A binder for this site on the bacterial citrate lyase acyl carrier protein faces a surface of mixed chemistry. The site consists mostly of β-strands and their neighboring loops, where isoleucines and a phenylalanine lie among amides, a histidine and charged groups. Covering the nonpolar side chains can favor binding, but polar groups buried along with them need new partners to replace the water they lose.

The target sequence is: MEILNNAIAGTLESSDAQVQVFPQKGELNIHVESSVMNQYGRQIKLTAENTLKQLGVTEGKLIIIDKGALECTLKARIECAVFRSCGQSETNIPWEVL

The starting binder is a nanobody (VHH): QVQLVEYGGGSVQAGGYLRLSCVASGSTDSILVTGWYRQAPGKERELVASILSSGELTYADSVKGRFTISRDNAKNTVYLQMNSLKPEDTAVYYCAAFLDTYDSDPYWGQGTQVTVSS

Backbone model:
Amino acid sequence: MEILNNAIAGTLESSDAQVQVFPQKGELNIHVESSVMNQYGRQIKLTAENTLKQLGVTEGKLIIIDKGALECTLKARIECAVFRSCGQSETNIPWEVL
Amino acid sequence: QVQLVEYGGGSVQAGGYLRLSCVASGSTDSILVTGWYRQAPGKERELVASILSSGELTYADSVKGRFTISRDNAKNTVYLQMNSLKPEDTAVYYCAAFLDTYDSDPYWGQGTQVTVSS
């Protein structure tokens, strides 16, 4: 998949994460802000990198604001943001991604 | 590079309102996201509201329905309208901008104090 447009998924609520994605040429550029201990920031970035690799995303900018999300929640937010960014219709969201 | 300057801070009583302005200069066409953050004494800085270059908005739960973020592209200015202010809204408010560059860190303004007295 390719990030073609700006998109957002998730919220700033407790136990959630907000993921913002932007088109950017070159390599992946990931910024993480977390309300939990700094040691989890590396895990958040690793989860993001692995999720993007699984989606076949090699370029783009991500801004991740974590409010203590579980790994599965974070993965789902990244997938949703990427899906919205690639020009897919609001009404044609693959169920296996949600 | 961008420079950000905040205006509109001050002191008000609970239930009052303020409007903050963030004026951007420099490479403003490179801005992807402008956000308002706040930091109260003894607390970590938190995102309050943001606006993407696409116009999409986000709000922290604590301010939903009370605060409104908006943008005037002609003036390179992002506003934060703060209504129904509470003492817990007392903080230094910072404007931050993420640019379309490989520098992953945002640019910050100097901050403006907002004080809400009961």
């Amino acid at each position: 998949m390719e990030i073609l447009n700006n998109a957002i998924a998730g919220t700033l609520e407790s136990s959630d994460a907000q993921v913002q994605v932007f088109p950017q040429k070159g390599e992946l550029n990931i910024h993480v802000e977390s309300s939990v201990m700094n040691q989890y920031g590396r895990q958040i970035k690793l989860t993001a990198e692995n999720t993007l690799k699984q989606l076949g995303v090699t370029e783009g900018k991500l801004i991740i604001i974590d409010k203590g999300a579980l790994e599965c929640t974070l993965k789902a937010r990244i997938e949703c943001a990427v899906f919205r960014s690639c020009g897919q219709s609001e009404t044609n969201i693959p169920w296996e991604v949600l | 590079q961008v420079q950000l300057v905040e205006y509109g801070g001050g002191s008000v009583q609970a239930g009052g309102y303020l409007r903050l302005s963030c004026v951007a200069s420099g490479s403003t066409d490179s801005i992807l996201v402008t956000g308002w953050y706040r930091q109260a004494p003894g607390k970590e800085r938190e995102l309050v509201a943001s606006i993407l270059s696409s116009g999409e908005l986000t709000y922290a739960d604590s301010v939903k329905g009370r605060f409104t973020i908006s943008r005037d592209n002609a003036k390179n200015t992002v506003y934060l309208q703060m209504n129904s202010l509470k003492p817990e809204d007392t903080a230094v408010y910072y404007c931050a901008a993420f640019l379309d560059t490989y520098d992953s860190d945002p640019y910050w303004g100097q901050g403006t104090q907002v004080t809400v007295s009961s």

Residues are numbered sequentially along each chain, with no antibody numbering scheme. All structures here are computed, and each edit is judged by how a model rates the predicted interface, not by measurement. Each step makes one edit to the baseline, the best design so far.

## Step 1: S50M

What happens when serine gives way to methionine at position 50, in the binder's CDR2? The result is a large predicted loss, and the starting design remains the baseline.

S50 only grazes the target's Q20, so it has little contact to lose. Methionine is longer and nonpolar, and with it the model finds no convincing placement for the binder. The contacts do not explain why.

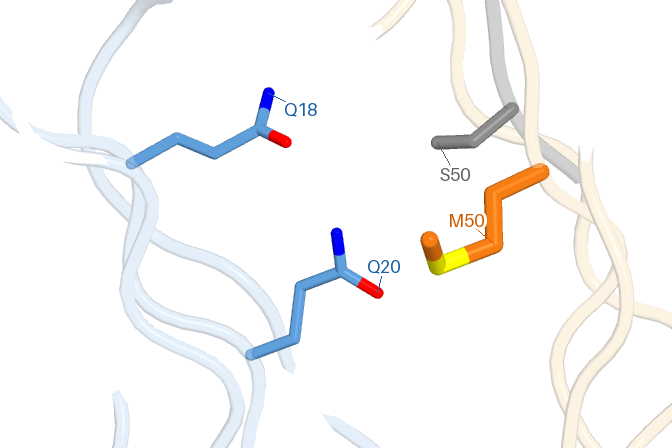
The binder's S50M edit near target Q18 and Q20, with the old side chain in gray, the new one in orange and target residues in blue. These views use one predicted model apiece and draw its polar contacts as dashes; the text goes by what most predictions agree on, which may be fewer bonds.

## Step 2: L52N

How does L52N, also in CDR2, compare with the baseline? It ranks far lower and is dropped.

L52 rests against the target's I8 and F22, both nonpolar. Asparagine is similar in size but carries an amide that needs hydrogen bonds, which neither of those side chains can offer. The variant has no reliable modelled arrangement, plausibly because a hydrophobic contact has been given up.

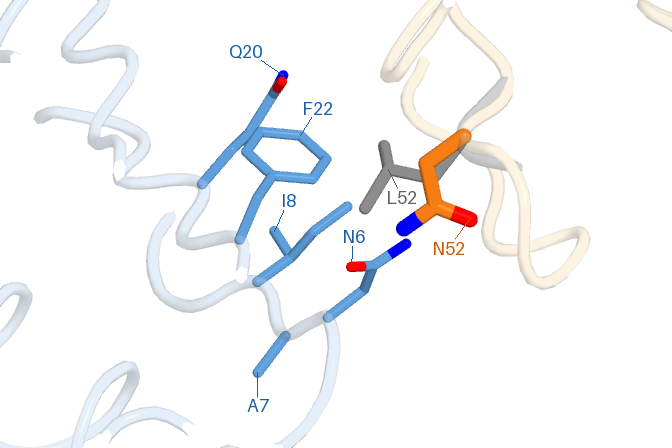
L52N, overlaid on the earlier design's pose, with target N6, A7, I8, Q20 and F22.

## Step 3: S54G

What comes of removing a CDR2 side chain with S54G? The calculation favors it, and G54 enters the baseline.

Serine and glycine alike make only glancing contact with the target's N6, so no new interaction accounts for the gain. Glycine can adopt backbone angles that are costly for other residues, which may let the loop settle more comfortably.

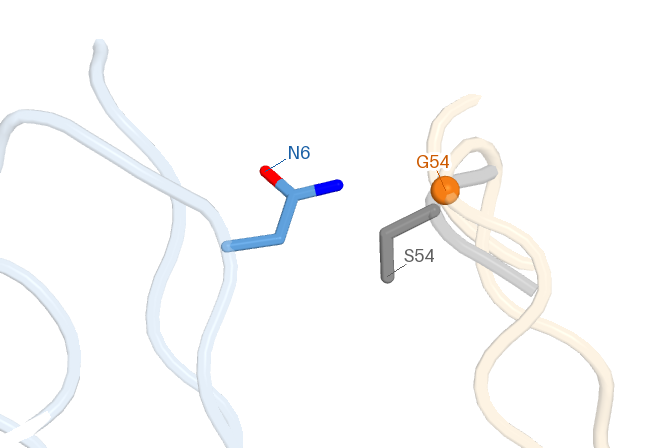
S54G beside target N6.

## Step 4: F98L

In CDR3, what does exchanging an aromatic ring for a branched chain, F98L, do? The variant is expected to be a much weaker binder, so F98 stays.

The ring lies against the target's H31 and I63, offering a broad, flat surface suited to both an imidazole and an aliphatic group. With leucine, the model cannot place the binder with confidence. Being hydrophobic is apparently not enough here, and size or shape seems to matter too.

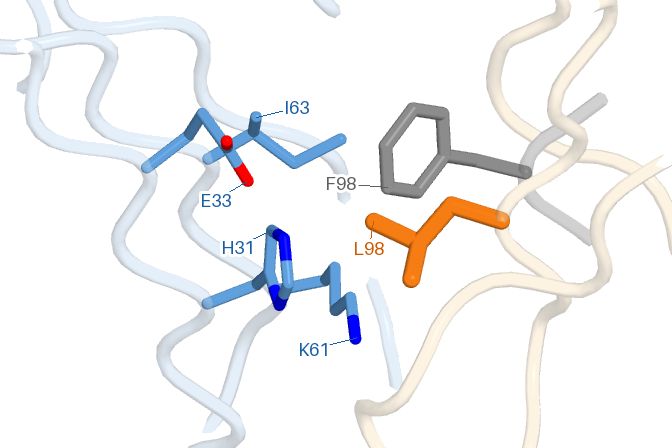
F98L with target H31, E33, K61 and I63.

## Step 5: L32I

Where does L32I, a swap of isomers in CDR1, rank? It comes out about level, and the baseline keeps leucine.

Both side chains sit against the target's F22 and K61, whose long hydrocarbon stem can serve as a nonpolar surface. In the binder's CDR3, D100 now bonds to target Q24 through its backbone instead of its side chain, and Y102 loses its packing against target K25. Preserving volume and hydrophobicity seems sufficient at position 32.

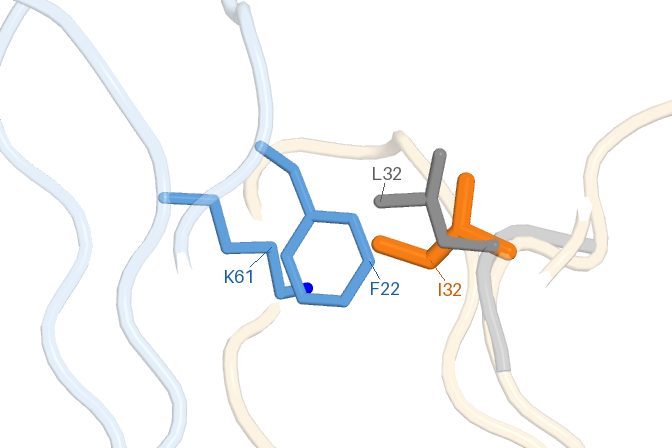
L32I with target F22 and K61.

## Step 6: V33F

What is the effect of enlarging the next CDR1 residue with V33F? It is predicted to destabilize the complex and is not kept.

V33 contacts the target's F22. Phenylalanine reaches target Q20 and I63 instead, and no longer packs against F22. The new contacts may be a poor trade for the old one, or the ring may fit awkwardly where a compact valine sits easily.

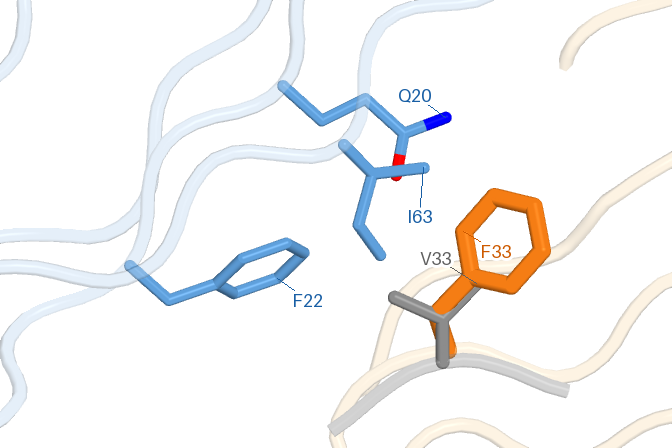
V33F with target Q20, F22 and I63.

## Step 7: S104G

How does the design respond to S104G in CDR3? The calculation strongly disfavors it, leaving the baseline unchanged.

The backbone of S104 hydrogen-bonds to the target's H31. G104 loses that bond and merely brushes target N29, H31 and K61. Along the loop, binder D100 loses its bond to Q24, while Y102 gives up its hydrogen bond and packing with K25 and moves against target E27. Glycine still has the atoms for the backbone bond, so serine's role may be to hold the loop in a suitable shape.

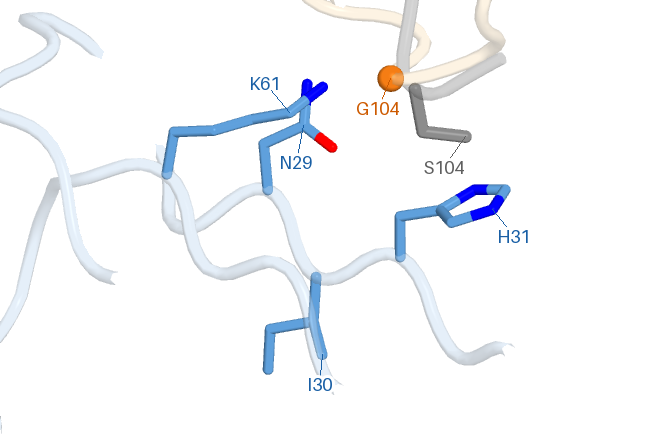
S104G with target N29, I30, H31 and K61.

## Step 8: T101G

What about glycine elsewhere in CDR3, through T101G? This gives a predicted loss, and threonine is retained.

Position 101 makes backbone hydrogen bonds to the target's Q24 and N29 with either residue. The differences fall on its neighbors: binder D100 loses its bond to Q24, and Y102 its packing on target K25. Similar changes cost nothing evident in step 5, so they are an incomplete explanation. Threonine's branched side chain may also help by restraining the backbone.

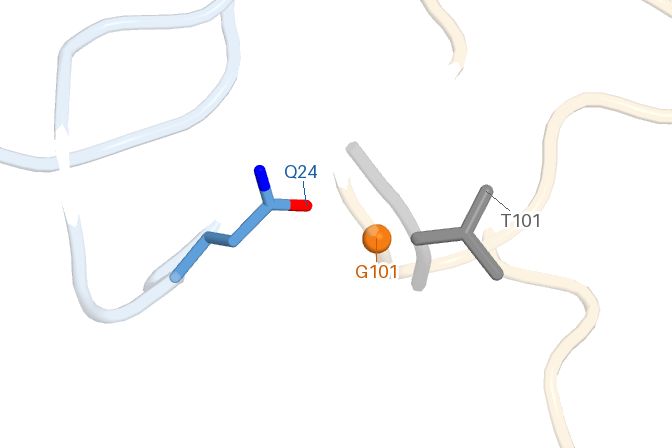
T101G beside target Q24.

## Step 9: L32F

How does an aromatic residue fare in CDR1 with L32F? It ranks far below the baseline and is discarded.

A ring might seem a natural partner for the target's F22, which L32 contacts along with K61. Yet the variant yields no trustworthy model of the complex. Since isoleucine is tolerated, the likely difficulty is phenylalanine's greater bulk and rigid shape.

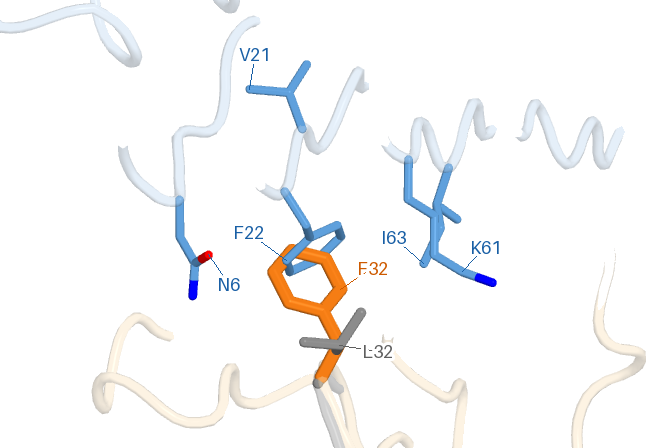
L32F, overlaid on the earlier design's pose, with target N6, V21, F22, K61 and I63.

## Step 10: F98P

What follows from placing proline in CDR3 with F98P? A large predicted loss follows, and the edit goes no further.

The ring that covers the target's H31 and I63 is gone, and the binder's position becomes uncertain. Proline also lacks a backbone NH and restricts the chain just before binder L99, whose backbone bonds to target K61. That may add to the damage, though leucine shows that losing the ring can be enough.

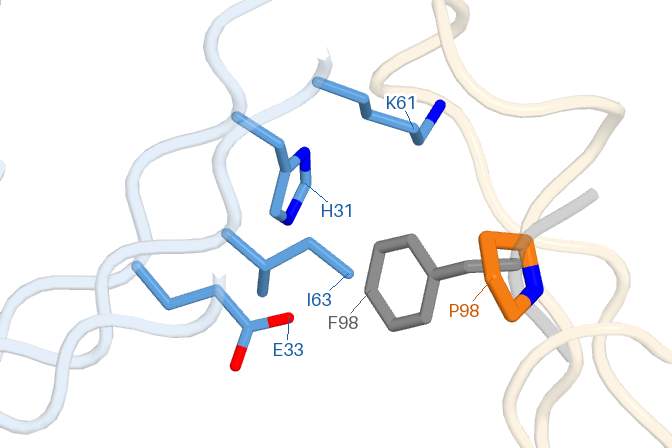
F98P, overlaid on the earlier design's pose, with target H31, E33, K61 and I63.

## Step 11: D103E

What does lengthening an acidic CDR3 side chain, D103E, achieve? The variant is expected to be a stronger binder, and the baseline now carries S54G and D103E.

Position 103 hydrogen-bonds to the target's K61 through its backbone both before and after the edit. The charge is the same and no salt bridge appears, so the contacts leave the gain unexplained. One possibility is that glutamate, which generally suits an extended backbone better than aspartate, helps the loop lie along the target.

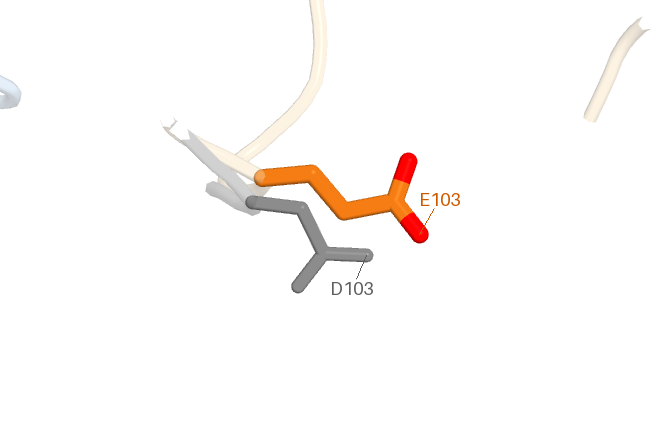
D103E, with no target residue close enough to be drawn.

## Step 12: D100E

What does the same substitution do at another CDR3 position, as D100E? It ranks lower, so D100 remains.

In the current baseline, D100 only skims the target's P23 and Q24. Glutamate packs against Q24, and binder L52 regains contact with target I8. These additions do not account for a loss, and they show that more contact need not mean a better prediction. The shorter side chain may better suit this part of the loop.

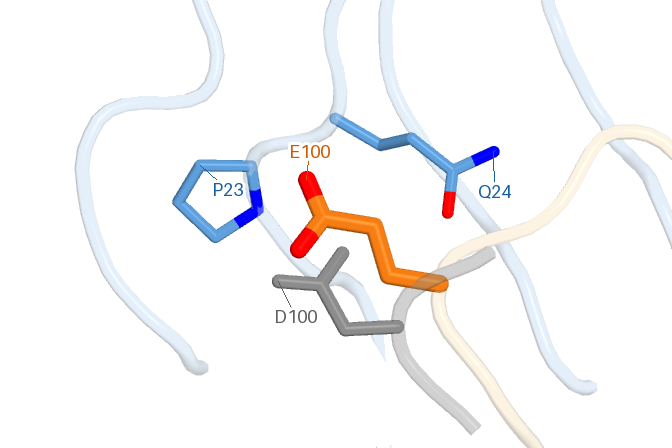
D100E with target P23 and Q24.

## Step 13: L32E

What if CDR1 receives a negative charge through L32E? The edit is strongly disfavored by the calculation and is set aside.

Glutamate could in principle pair with the target's K61, but no credible binding geometry emerges. Leucine covers target F22 as well as K61, and a carboxylate in its place would probably pay heavily for shedding water beside the ring. A nearby opposite charge does not guarantee a useful salt bridge.

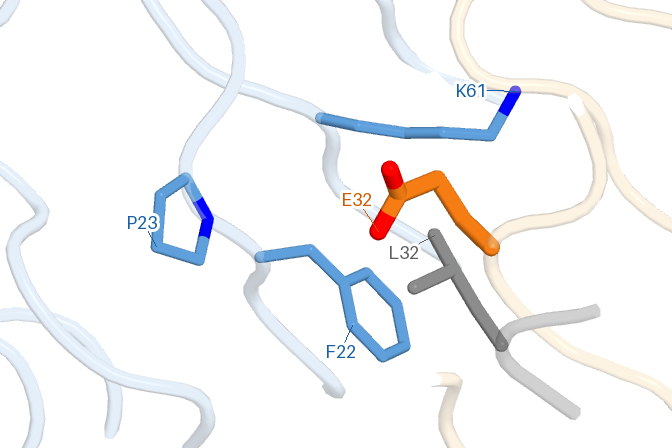
L32E with target F22, P23 and K61.

## Step 14: L32M

How does a flexible nonpolar chain compare at that position, with L32M? It is expected to bind more weakly, and the baseline stands.

Methionine keeps the contacts with target F22 and K61. Binder L52 and T58 also pick up target I8, and the E103 backbone gains a bond to target N29, so lost contacts are not the explanation. Taken together, the edits at position 32 suggest a preference for a compact, branched hydrocarbon, perhaps because methionine gives up more freedom when it packs.

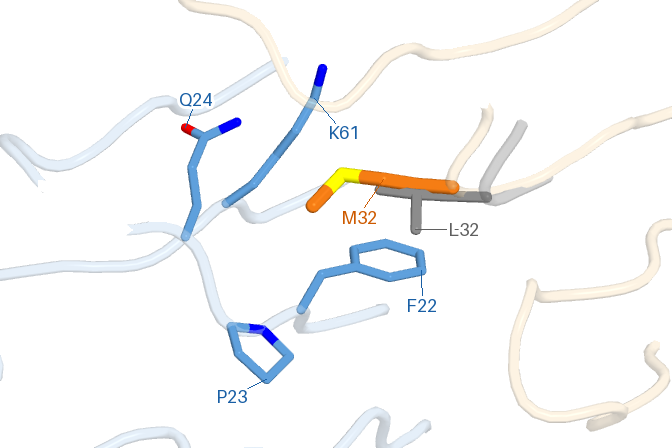
L32M with target F22, P23, Q24 and K61.

## Step 15: S104F

What results from a bulky residue in CDR3 with S104F? It is predicted to destabilize the complex greatly, and serine stays.

The backbone bond to the target's H31 survives, the ring packs on target N29, and binder L52 again meets target I8. Nothing in these contacts explains so large a loss, although a ring pressed against an amide could hinder its hydrogen bonding. With glycine also disfavored, the position seems to need a side chain that is small, polar or both.

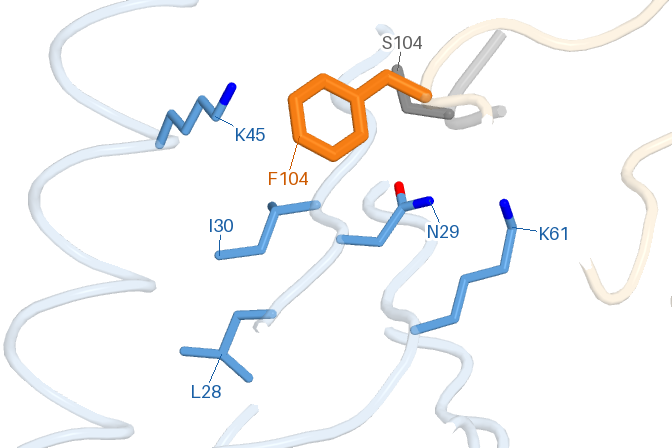
S104F with target L28, N29, I30, K45 and K61.

## Step 16: S50M

How does S50M fare in CDR2 now that the baseline carries G54 and E103? It brings a predicted gain and is carried forward.

Where serine barely reaches the target's Q20, methionine packs against target I65, a good nonpolar match. Binder V33 adds contact with target I63, L52 with Q20, and the E103 backbone bonds to N29. This is the very edit that ranks far lower in step 1. Its effect evidently depends on S54G, D103E or both, or the earlier result reflects the model's difficulty in placing the binder. These steps cannot separate the possibilities.

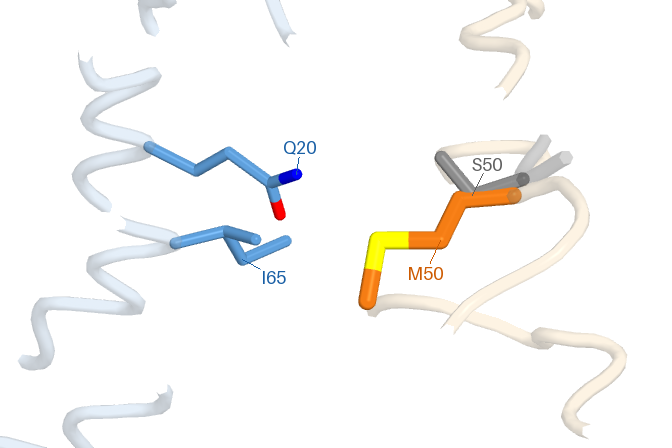
S50M with target Q20 and I65.

## Step 17: F98Y

What does adding a hydroxyl to the CDR3 ring, F98Y, do? The variant ranks far lower and is not adopted.

Tyrosine preserves the packing on target H31 and I63 and adds a hydrogen bond to target E33. Binder Y102 also recovers its bond to the backbone of target K25. The contacts alone would suggest improvement and do not explain the loss. The hydroxyl may be costly to bury, or may crowd E33, which already bonds to the binder's Y37.

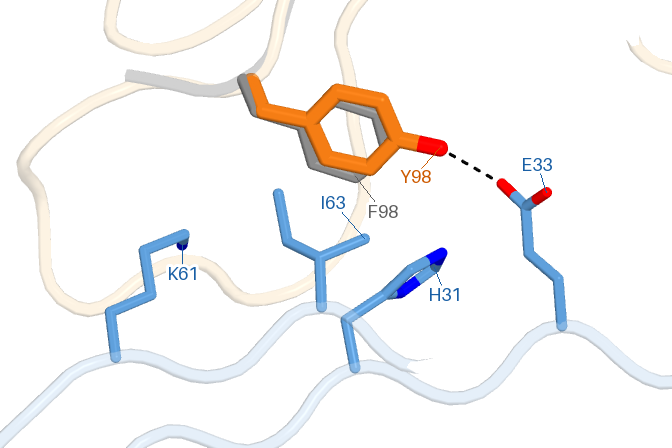
F98Y with target H31, E33, K61 and I63.

## What this target asks of a binder

The best design combines S50M, S54G and D103E. It ranks far above the start, and its interface is predicted with confidence.

Its sequence is: QVQLVEYGGGSVQAGGYLRLSCVASGSTDSILVTGWYRQAPGKERELVAMILSGGELTYADSVKGRFTISRDNAKNTVYLQMNSLKPEDTAVYYCAAFLDTYESDPYWGQGTQVTVSS

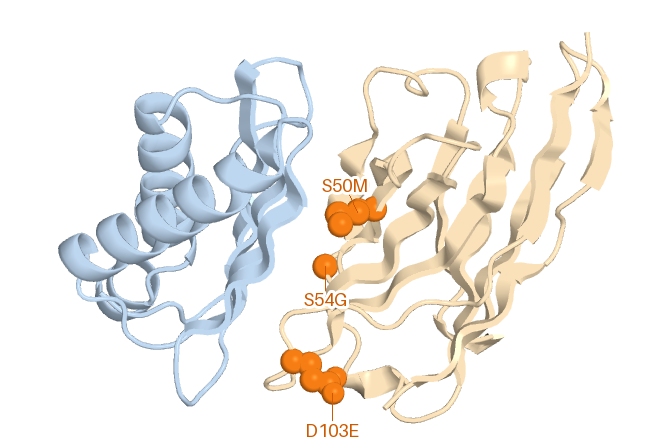
The whole final complex, with the target in pale blue, the binder in pale orange and the side chains that differ from the start as orange spheres.

The predictions favor closely fitted nonpolar side chains over the target's F22, I63 and I65. On the binder, that means leucine or isoleucine at 32, valine at 33, leucine at 52 and phenylalanine at 98. Methionine at 50 is favored once G54 and E103 are present, although neither of those residues has a side-chain contact that explains its own gain.

Alongside this patch, the binder's CDR3 backbone, at L99 and from T101 to S104, hydrogen-bonds to target Q24, N29, H31 and K61. The calculation prefers aspartate at 100, threonine at 101, glutamate at 103 and serine at 104, probably in part for the loop shape they support. Other modelled contacts remain untested by edits, including binder Y37 with target E33, L47 with L12 and I65, T58 with Q18, and K64 with E13, which also lies close to the binder's like-charged D61.

The predictions discourage aromatic bulk at binder positions 32, 33 and 104, an acid at 32, an amide at 52, glycine at 101 or 104, and every tested replacement of F98. They reward fit more consistently than added contacts, and an edit's value can depend on the sequence around it.